Scientist: How does this 63-residue minibinder sit on its target, a DUF3219 family protein from Bacillales?

Target: MDQTIIINDMEINAFNVQVGSTRKNGVTRITLSFDFEVTHAAYHDVTTLLYKNDFRVKVPEKNLEFPAAISSYSTSVVNLYEPGAVGNFNLELTEKE

Starting design: SEKFVGLKFFYDKNDNLIIRVYIYRIVDGKEEILEEYIKTVDDDEEEAMKKAIKFKNYLVENQ

The two are predicted to dock like this:
């Protein structure tokens, strides 16, 4: 089931959305993991977003909004510079101070 | 059957960002790493991220 996740004003159609928590320096922090598809056409915008590593994350269906940084991301082995290519991304974010 | 390029982010004791870039596959729920690179951040975070993504693209192209 797809959900909209908003990262800095970019709307992402996400699936396999998982919200959790972790403990860092005695403080509980929100974690968010989700999958999404990235096309050749969207690749530049997604990559530019990820360069910043400083996000305002909104998950409207879960009434969540928090600042976050990347814990990890992974992508299928697909050359997204090729027209017509579609990659599957997984993005893991952790709430920051 | 799934083959992925992954980036993992962590900070050293001086709060410098370190990005691990690796290529791996998941077989029966187990991670198998085919190649990895650990990048120490000598630049600001944005430049380090650009370098890590450039290396990720190199790994993808050389499969």
């Amino acid at each position: 089931m797809d959900q909209t996740i908003i990262i800095n004003d970019m709307e992402i159609n996400a699936f396999n959305v998982q919200v959790g928590s972790t403990r860092k320096n005695g403080v509980t922090r929100i974690t968010l993991s989700f999958d999404f598809e990235v096309t050749h056409a969207a690749y530049h915008d997604v990559t530019t977003l990820l360069y910043k590593n400083d996000f305002r994350v909104k998950v409207p269906e879960k009434n969540l909004e928090f600042p976050a940084a990347i814990s990890s991301y992974s992508t299928s082995v697909v050359n997204l510079y090729e027209p017509g290519a579609v990659g599957n991304f997984n993005l893991e974010l952790t709430e920051k101070e | 059957s799934e083959k992925f390029v992954g980036l993992k982010f962590f900070y050293d004791k001086n709060d410098n960002l370190i990005i691990r870039v690796y290529i791996y596959r998941i077989v029966d729920g187990k991670e198998e790493i085919l190649e990895e690179y650990i990048k120490t951040v000598d630049d600001d975070e944005e430049e380090a991220m650009k370098k890590a993504i450039k290396f990720k693209n190199y790994l993808v192209e050389n499969q």

Colleague: Every structure and outcome here is a computed prediction, with no binding measured. The binder's first strand lies alongside a target strand, with Lys3, Val5, Leu7 and Phe9 making backbone hydrogen bonds to target Val77, Thr75, Tyr73 and Ser71, respectively. The binder's helix rests against a target helix, where its Met49, Lys50 and Ile53 meet target Tyr51. Each variant is built on the best design so far, the incumbent, and compared with it.

Scientist: What happens with Glu46 to Trp and Asn57 to His, both in the binder's helix?

Colleague: Predicted binding is weaker, so the starting design stays. Glu46 forms a salt bridge with target Lys52, and Asn57 a hydrogen bond with target Tyr43. Neutral tryptophan cannot keep that charge pair, which may matter, but the variant has no reliable placement to inspect.

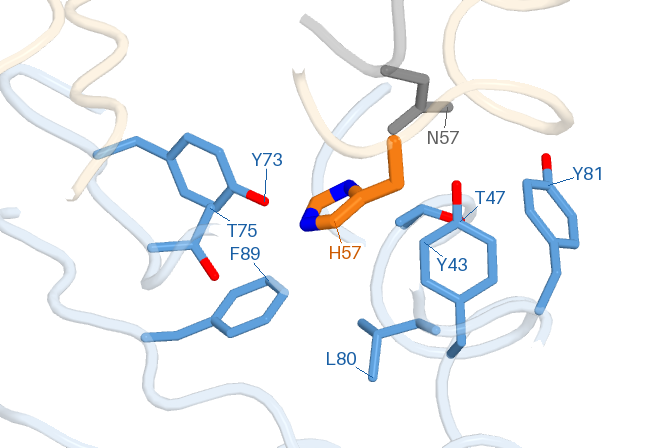
Asn57 to His near target Tyr43 and Thr47, with the old side chain gray, the new one orange and target residues blue. Only one of the repeated predictions is pictured each time, with dashes for its possible hydrogen bonds; the description keeps to bonds found in a majority of the models.

Scientist: What about Phe9 to Pro in the first strand, with Met49 to Arg in the helix?

Colleague: Predicted binding is much stronger, and this becomes the incumbent. Arg49 touches target Asn53 instead of Tyr51. Proline, lacking an amide hydrogen, still touches target Ser71 but loses the backbone bond and the contacts with Ile70 and Ser72. Elsewhere, binder Lys54 reaches target Tyr51 and binder Lys56 bonds to target Thr75, while Asn57 loses its hydrogen bond. The helix may settle better, though neither substitution can be credited alone.

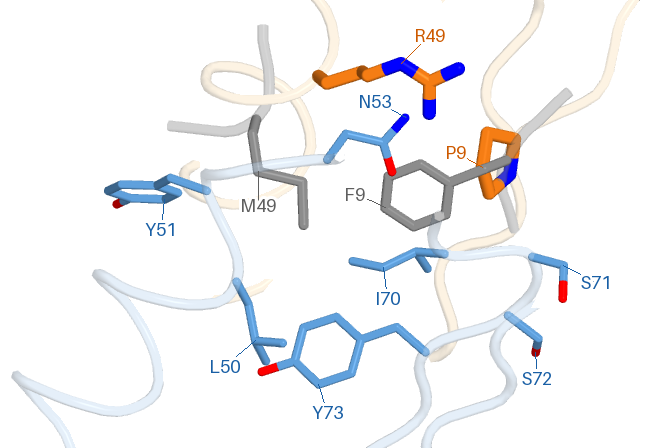
Phe9 to Pro and Met49 to Arg, with target Tyr51, Asn53 and Ser71.

Scientist: And Ile53 to Trp with Glu61 to Lys, along the helix?

Colleague: The pair is computed to be highly unfavorable. In the incumbent, Ile53 rests against target Tyr51, and Glu61 hydrogen-bonds to target Tyr43 and Tyr81. Tryptophan adds bulk and lysine cannot accept those bonds, but either explanation is tentative because the variant's position is uncertain.

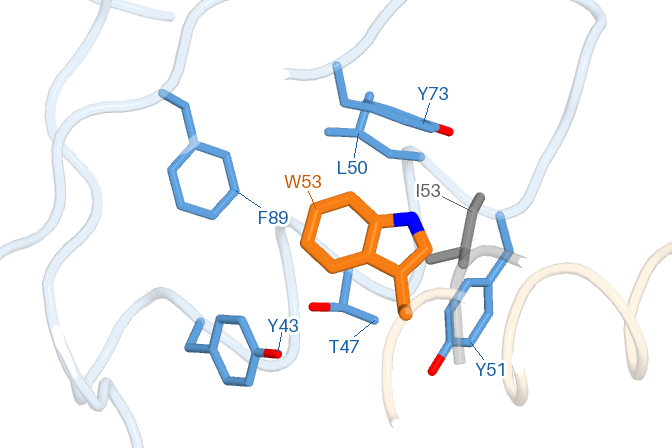
Ile53 to Trp, with target Leu50, Tyr51 and Tyr73.

Scientist: Suppose those positions take Ile53 to Tyr and Glu61 to Trp?

Colleague: Predicted binding is about the same, and the incumbent stays. Tyr53 bonds to the backbone of target Leu50 and touches Leu50, Tyr51 and Tyr73. Trp61 trades glutamate's hydrogen bonds for contact with target Asn79 while still touching Tyr81. Binder Lys50 and Lys54 leave target Tyr51, so gains and losses may cancel.

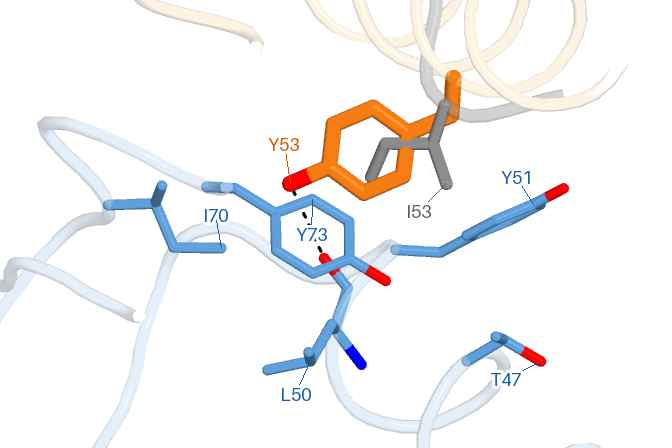
Ile53 to Tyr among target Leu50, Tyr51 and Tyr73.

Scientist: How do Pro9 to Met and Asn57 to Phe fare?

Colleague: They are computed to be roughly neutral and are not kept. Met9 restores the backbone bond to target Ser71 and touches Ile70. Phe57 lies against target Thr47 and Tyr73, whereas asparagine only grazes the surface. Binder Asp15 gains a salt bridge to target Lys24, while Arg49 loses its contact. The added contacts bring no evident advantage.

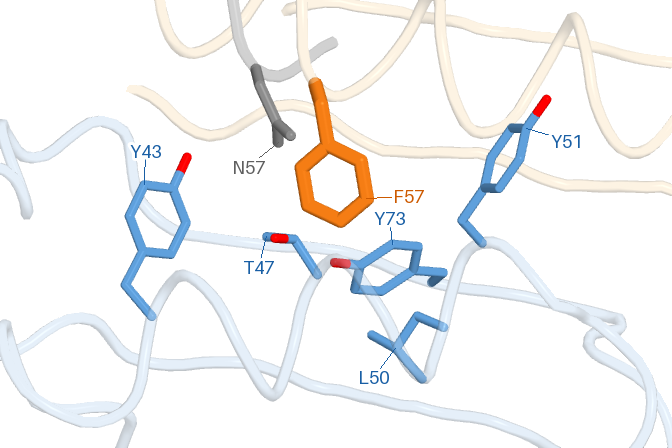
Asn57 to Phe beside target Thr47 and Tyr73.

Scientist: What of Lys51 to Leu and Lys56 to Phe in the binder's helix?

Colleague: They are predicted to weaken binding greatly. Binder position 51 has no steady target contact either way. Phe56 covers target Tyr73, Ser74 and Thr75 as lysine does, but its ring cannot supply the hydrogen bond to Thr75. That loss is a plausible cause, although Leu51 could act indirectly.

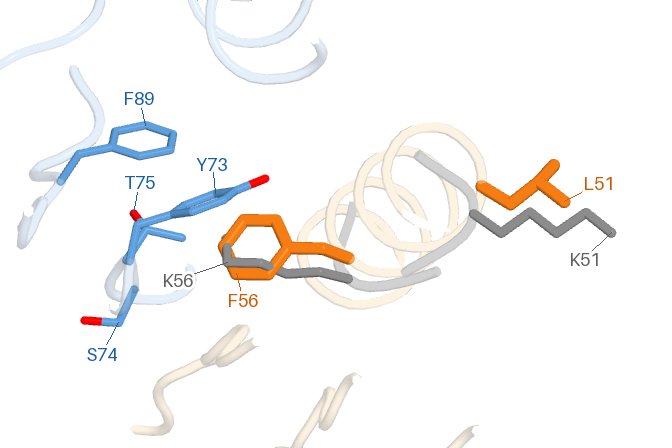
Lys56 to Phe and Lys51 to Leu, with target Tyr73, Ser74 and Thr75.

Scientist: And Asn57 to Tyr with Val60 to Ala, toward the helix's end?

Colleague: This variant is computed to be unfavorable. Tyr57 turns glancing contact into packing against target Thr47, Tyr51 and Tyr73, with a hydrogen bond to Tyr73. Ala60 gives up valine's contact with target Val77 and makes a backbone bond to Val78. Losing that nonpolar contact may outweigh the additions.

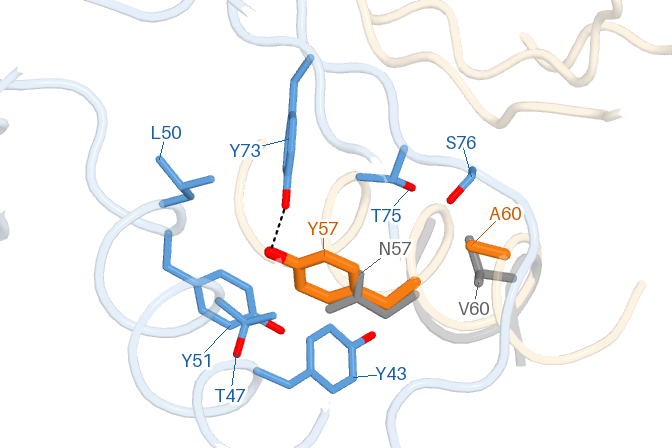
Asn57 to Tyr and Val60 to Ala, with target Thr47, Tyr51 and Tyr73.

Scientist: In the first strand, what do Leu7 to Ile and Asp12 to Asn do?

Colleague: Predicted binding is much weaker. Ile7 keeps the backbone bond to target Tyr73 and adds packing there, while position 12 has no lasting target contact before or after. The contacts do not explain this result.

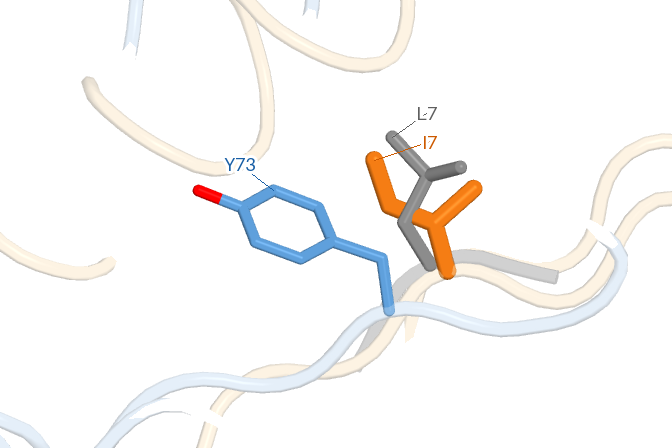
Leu7 to Ile beside target Tyr73.

Scientist: What follows from Lys56 to Asn with Glu61 to Trp?

Colleague: The combination is computed to be strongly unfavorable, and its binding arrangement is uncertain. Shorter asparagine may not reach target Thr75 as Lys56 does, and tryptophan removes the carboxylate that bonds to target Tyr43 and Tyr81. Trp61 also appears in a neutral variant, which casts suspicion on Asn56 without isolating it.

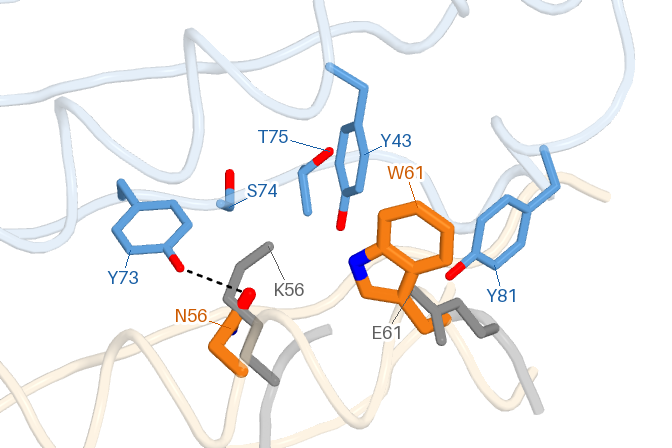
Lys56 to Asn and Glu61 to Trp, with target Tyr43, Thr75 and Tyr81.

Scientist: How about Phe4 to Ser and Val5 to Thr, early in the first strand?

Colleague: These are predicted to weaken binding sharply. Phe4 lies over target Thr75 and Ser76, which little serine only brushes. Thr5 keeps the backbone bond to Thr75 and adds another hydrogen bond, while binder Tyr24 loses its bond to target Ser74. The added polarity apparently cannot replace what is lost.

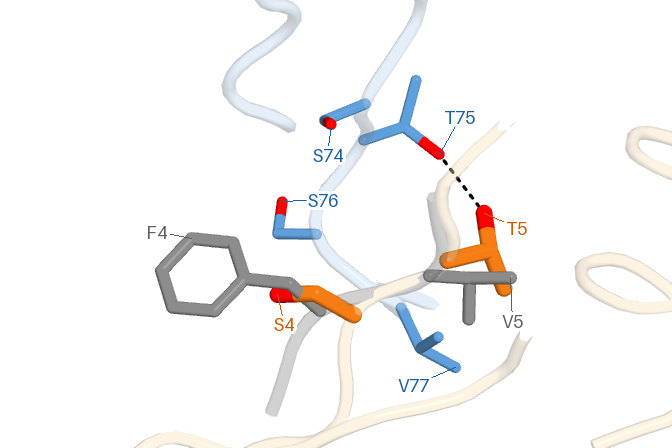
Val5 to Thr and Phe4 to Ser along target Ser74 through Val77.

Scientist: And Phe4 to Gln with Arg49 to Tyr?

Colleague: Predicted binding is far weaker. The substitutions remove the ring lying on target Thr75 and Ser76 and the arginine touching target Asn53. Either could matter, and the modelled complex is too uncertain to show what replaces those contacts.

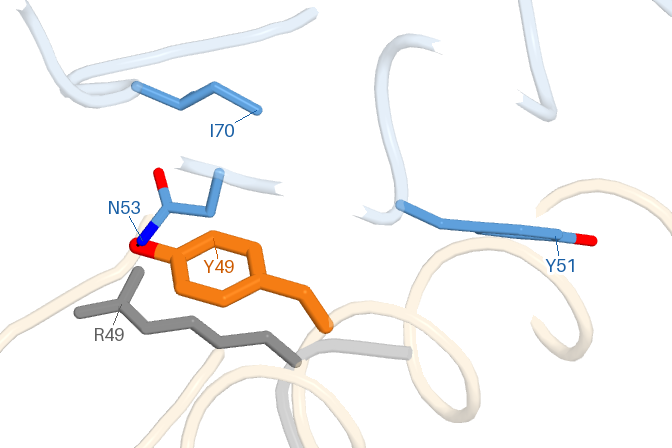
Arg49 to Tyr near target Tyr51, Asn53 and Ile70.

Scientist: What does Val5 to Leu do alongside Lys56 to Phe?

Colleague: Together they are computed to be very unfavorable. Leu5 retains the backbone bond to target Thr75, but Phe56 loses lysine's bond to that residue and its contact with Ser74. Binder Glu61 and Gln63 also lose packing against target Tyr81 and Val77, respectively. Both Phe56 variants fare poorly, suggesting that lysine's polar tip is useful.

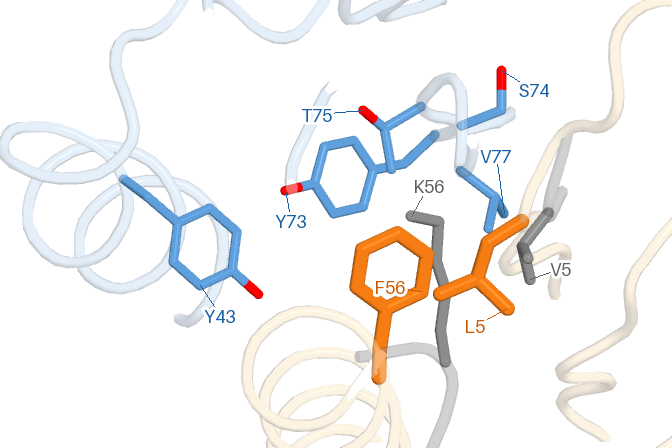
Lys56 to Phe and Val5 to Leu, with target Tyr73, Ser74 and Thr75.

Scientist: What about Phe4 to Ile and Glu61 to Asp?

Colleague: They are predicted to weaken binding substantially, leaving no dependable placement. Isoleucine stays nonpolar and aspartate stays acidic, so shape and reach may matter: a flat ring against target Thr75 and Ser76, or an acid long enough to meet target Tyr43 and Tyr81.

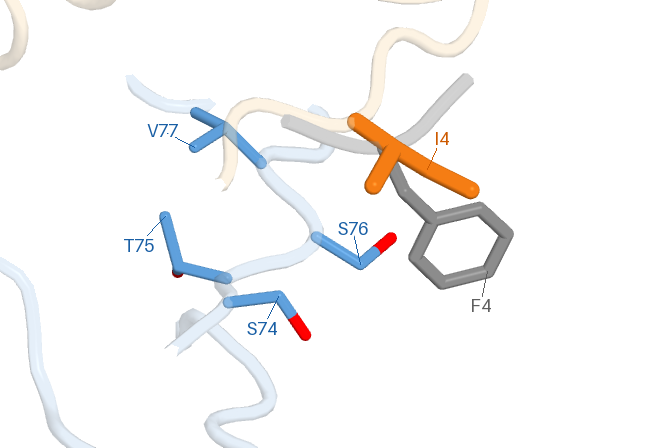
Phe4 to Ile beside target Thr75 and Ser76.

Scientist: And Phe4 to Leu with Asn57 to Trp?

Colleague: Predicted binding is again much weaker. Leu4 still touches target Thr75 and Ser76. Trp57 goes well beyond asparagine's light contact, spreading over target Tyr43, Thr47, Tyr73, Thr75 and Phe89 and bonding to Tyr73. These contacts offer no clear explanation, though every variant replacing Phe4 fares badly.

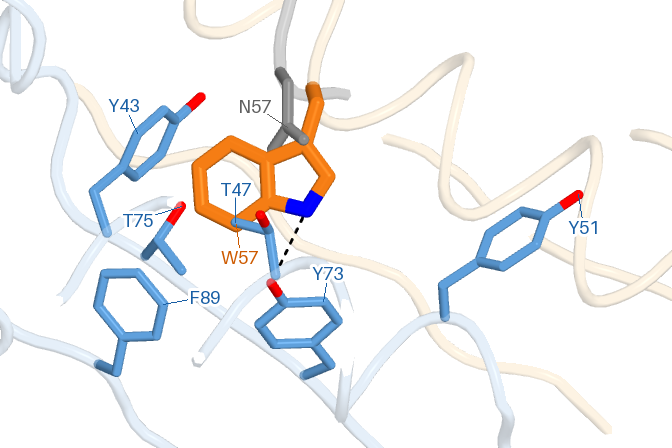
Asn57 to Trp among target Tyr43, Thr47, Tyr73 and Phe89.

Scientist: What happens with Pro9 to Phe, plus Asn16 to Lys in the second strand?

Colleague: The pair is predicted to strengthen binding greatly and becomes the incumbent, retaining Arg49. Phe9 regains the backbone bond to target Ser71 and contact with Ile70. Binder Leu7 meets target Tyr73, and target Lys24 gains packing from binder Tyr11 and a salt bridge from Asp15, while Arg49 leaves target Asn53. Position 16 has no steady contact either way. Better strand pairing may help, but the Met9 variant restores similar contacts without a gain, so the ring or an indirect effect of Lys16 may contribute.

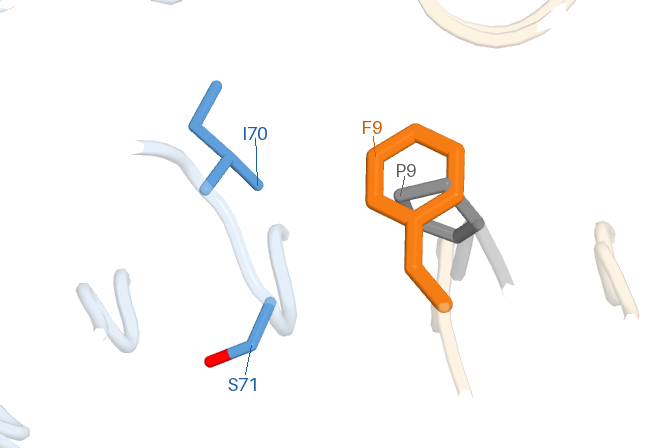
Pro9 to Phe beside target Ile70 and Ser71.

Scientist: How do Lys3 to Leu, in the opening loop, and Leu7 to Ile compare?

Colleague: They are computed to be unfavorable. Both keep their backbone bonds and packing, position 3 with target Val77 and position 7 with target Tyr73, but binder Tyr11 loses target Lys24. Both Ile7 variants fall behind, so branching close to the backbone may fit poorly there.

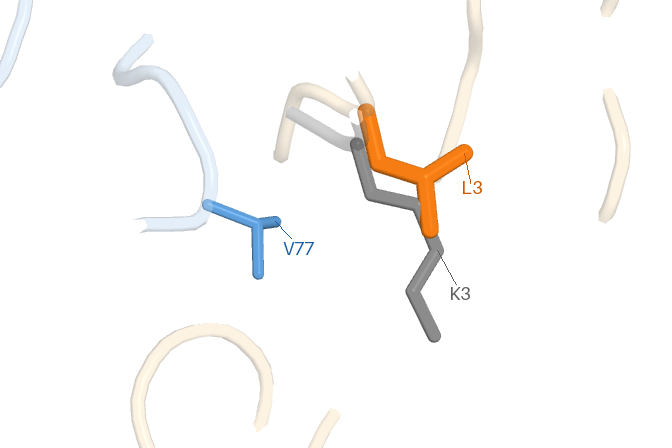
Lys3 to Leu next to target Val77.

Scientist: What about Glu2 to Gln in that loop, with Val5 to Thr?

Colleague: Predicted binding is far weaker. Gln2 still touches target Ser76 and adds a bond to the Val77 backbone. Thr5 keeps its backbone pairing and adds bonds to target Ser74 and Thr75. The contacts alone do not explain the decline, but both Thr5 variants suffer, perhaps because the hydroxyl's bonds do not repay the cost of shedding water.

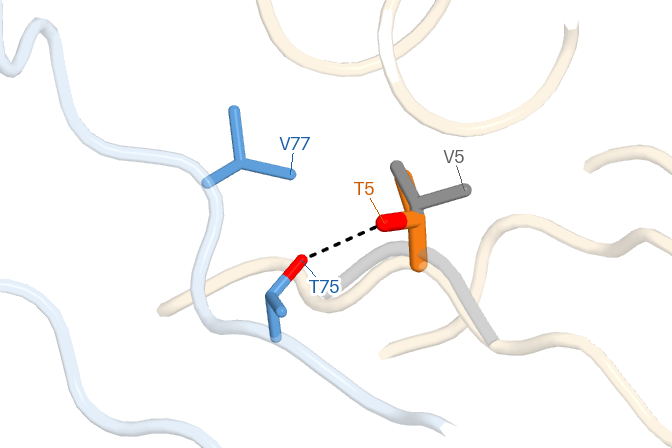
Val5 to Thr near target Thr75 and Val77.

Scientist: And Phe9 to Asn with Asn57 to Phe?

Colleague: That is computed to be highly unfavorable. Asn9 keeps the backbone bond to target Ser71 but replaces packing against Ile70 with a hydrogen bond to its backbone. Phe57 firms up contact with target Thr47 and Tyr73, while binder Leu7 and Lys50 lose packing against target Tyr73 and Tyr51. Phe57 is tolerated alongside Met9, which suggests that polar Asn9 is the larger problem.

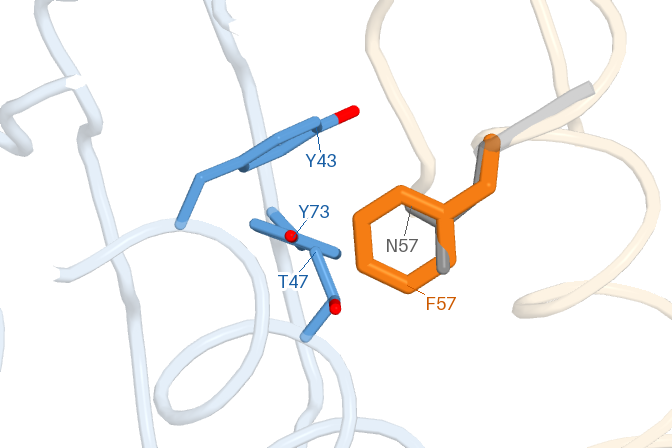
Asn57 to Phe with target Tyr43, Thr47 and Tyr73.

Scientist: Which design comes out best overall?

Colleague: The incumbent carrying Asn16 to Lys and Met49 to Arg, with its original Phe9 restored. Its predicted binding is much stronger than the starting design's, and its interface is modelled with confidence.

Final design: SEKFVGLKFFYDKNDKLIIRVYIYRIVDGKEEILEEYIKTVDDDEEEARKKAIKFKNYLVENQ

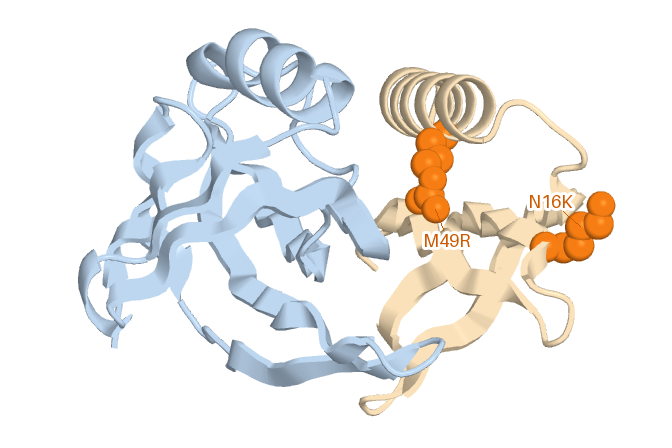
The final complex, with the target pale blue, the binder pale orange and side chains that differ from the start as orange spheres.

Scientist: So what does this target want from a binder?

Colleague: The predictions favor a strand paired through binder positions 3, 5, 7 and 9 with target Val77, Thr75, Tyr73 and Ser71. Along it they favor nonpolar side chains of particular shapes: phenylalanine at 4 and 9, valine at 5 and leucine at 7. Beyond these, binder Tyr11 and acidic Asp15 engage target Lys24.

On the helix, they favor Lys50 and Ile53 against target Tyr51, a long hydrogen-bond donor, Lys56, reaching target Thr75, and an acceptor, Glu61, reaching target Tyr43. Lys16 and Arg49 belong to the best design, although neither holds a steady target contact there.

Because the substitutions come in pairs, these individual preferences are inferences. With that caution, the predictions argue against replacing Phe4 or Lys56, putting polar side chains at 5 or 9, or using isoleucine at 7. They also give no reason to add a large ring at 57, where extra contacts never come with stronger predicted binding.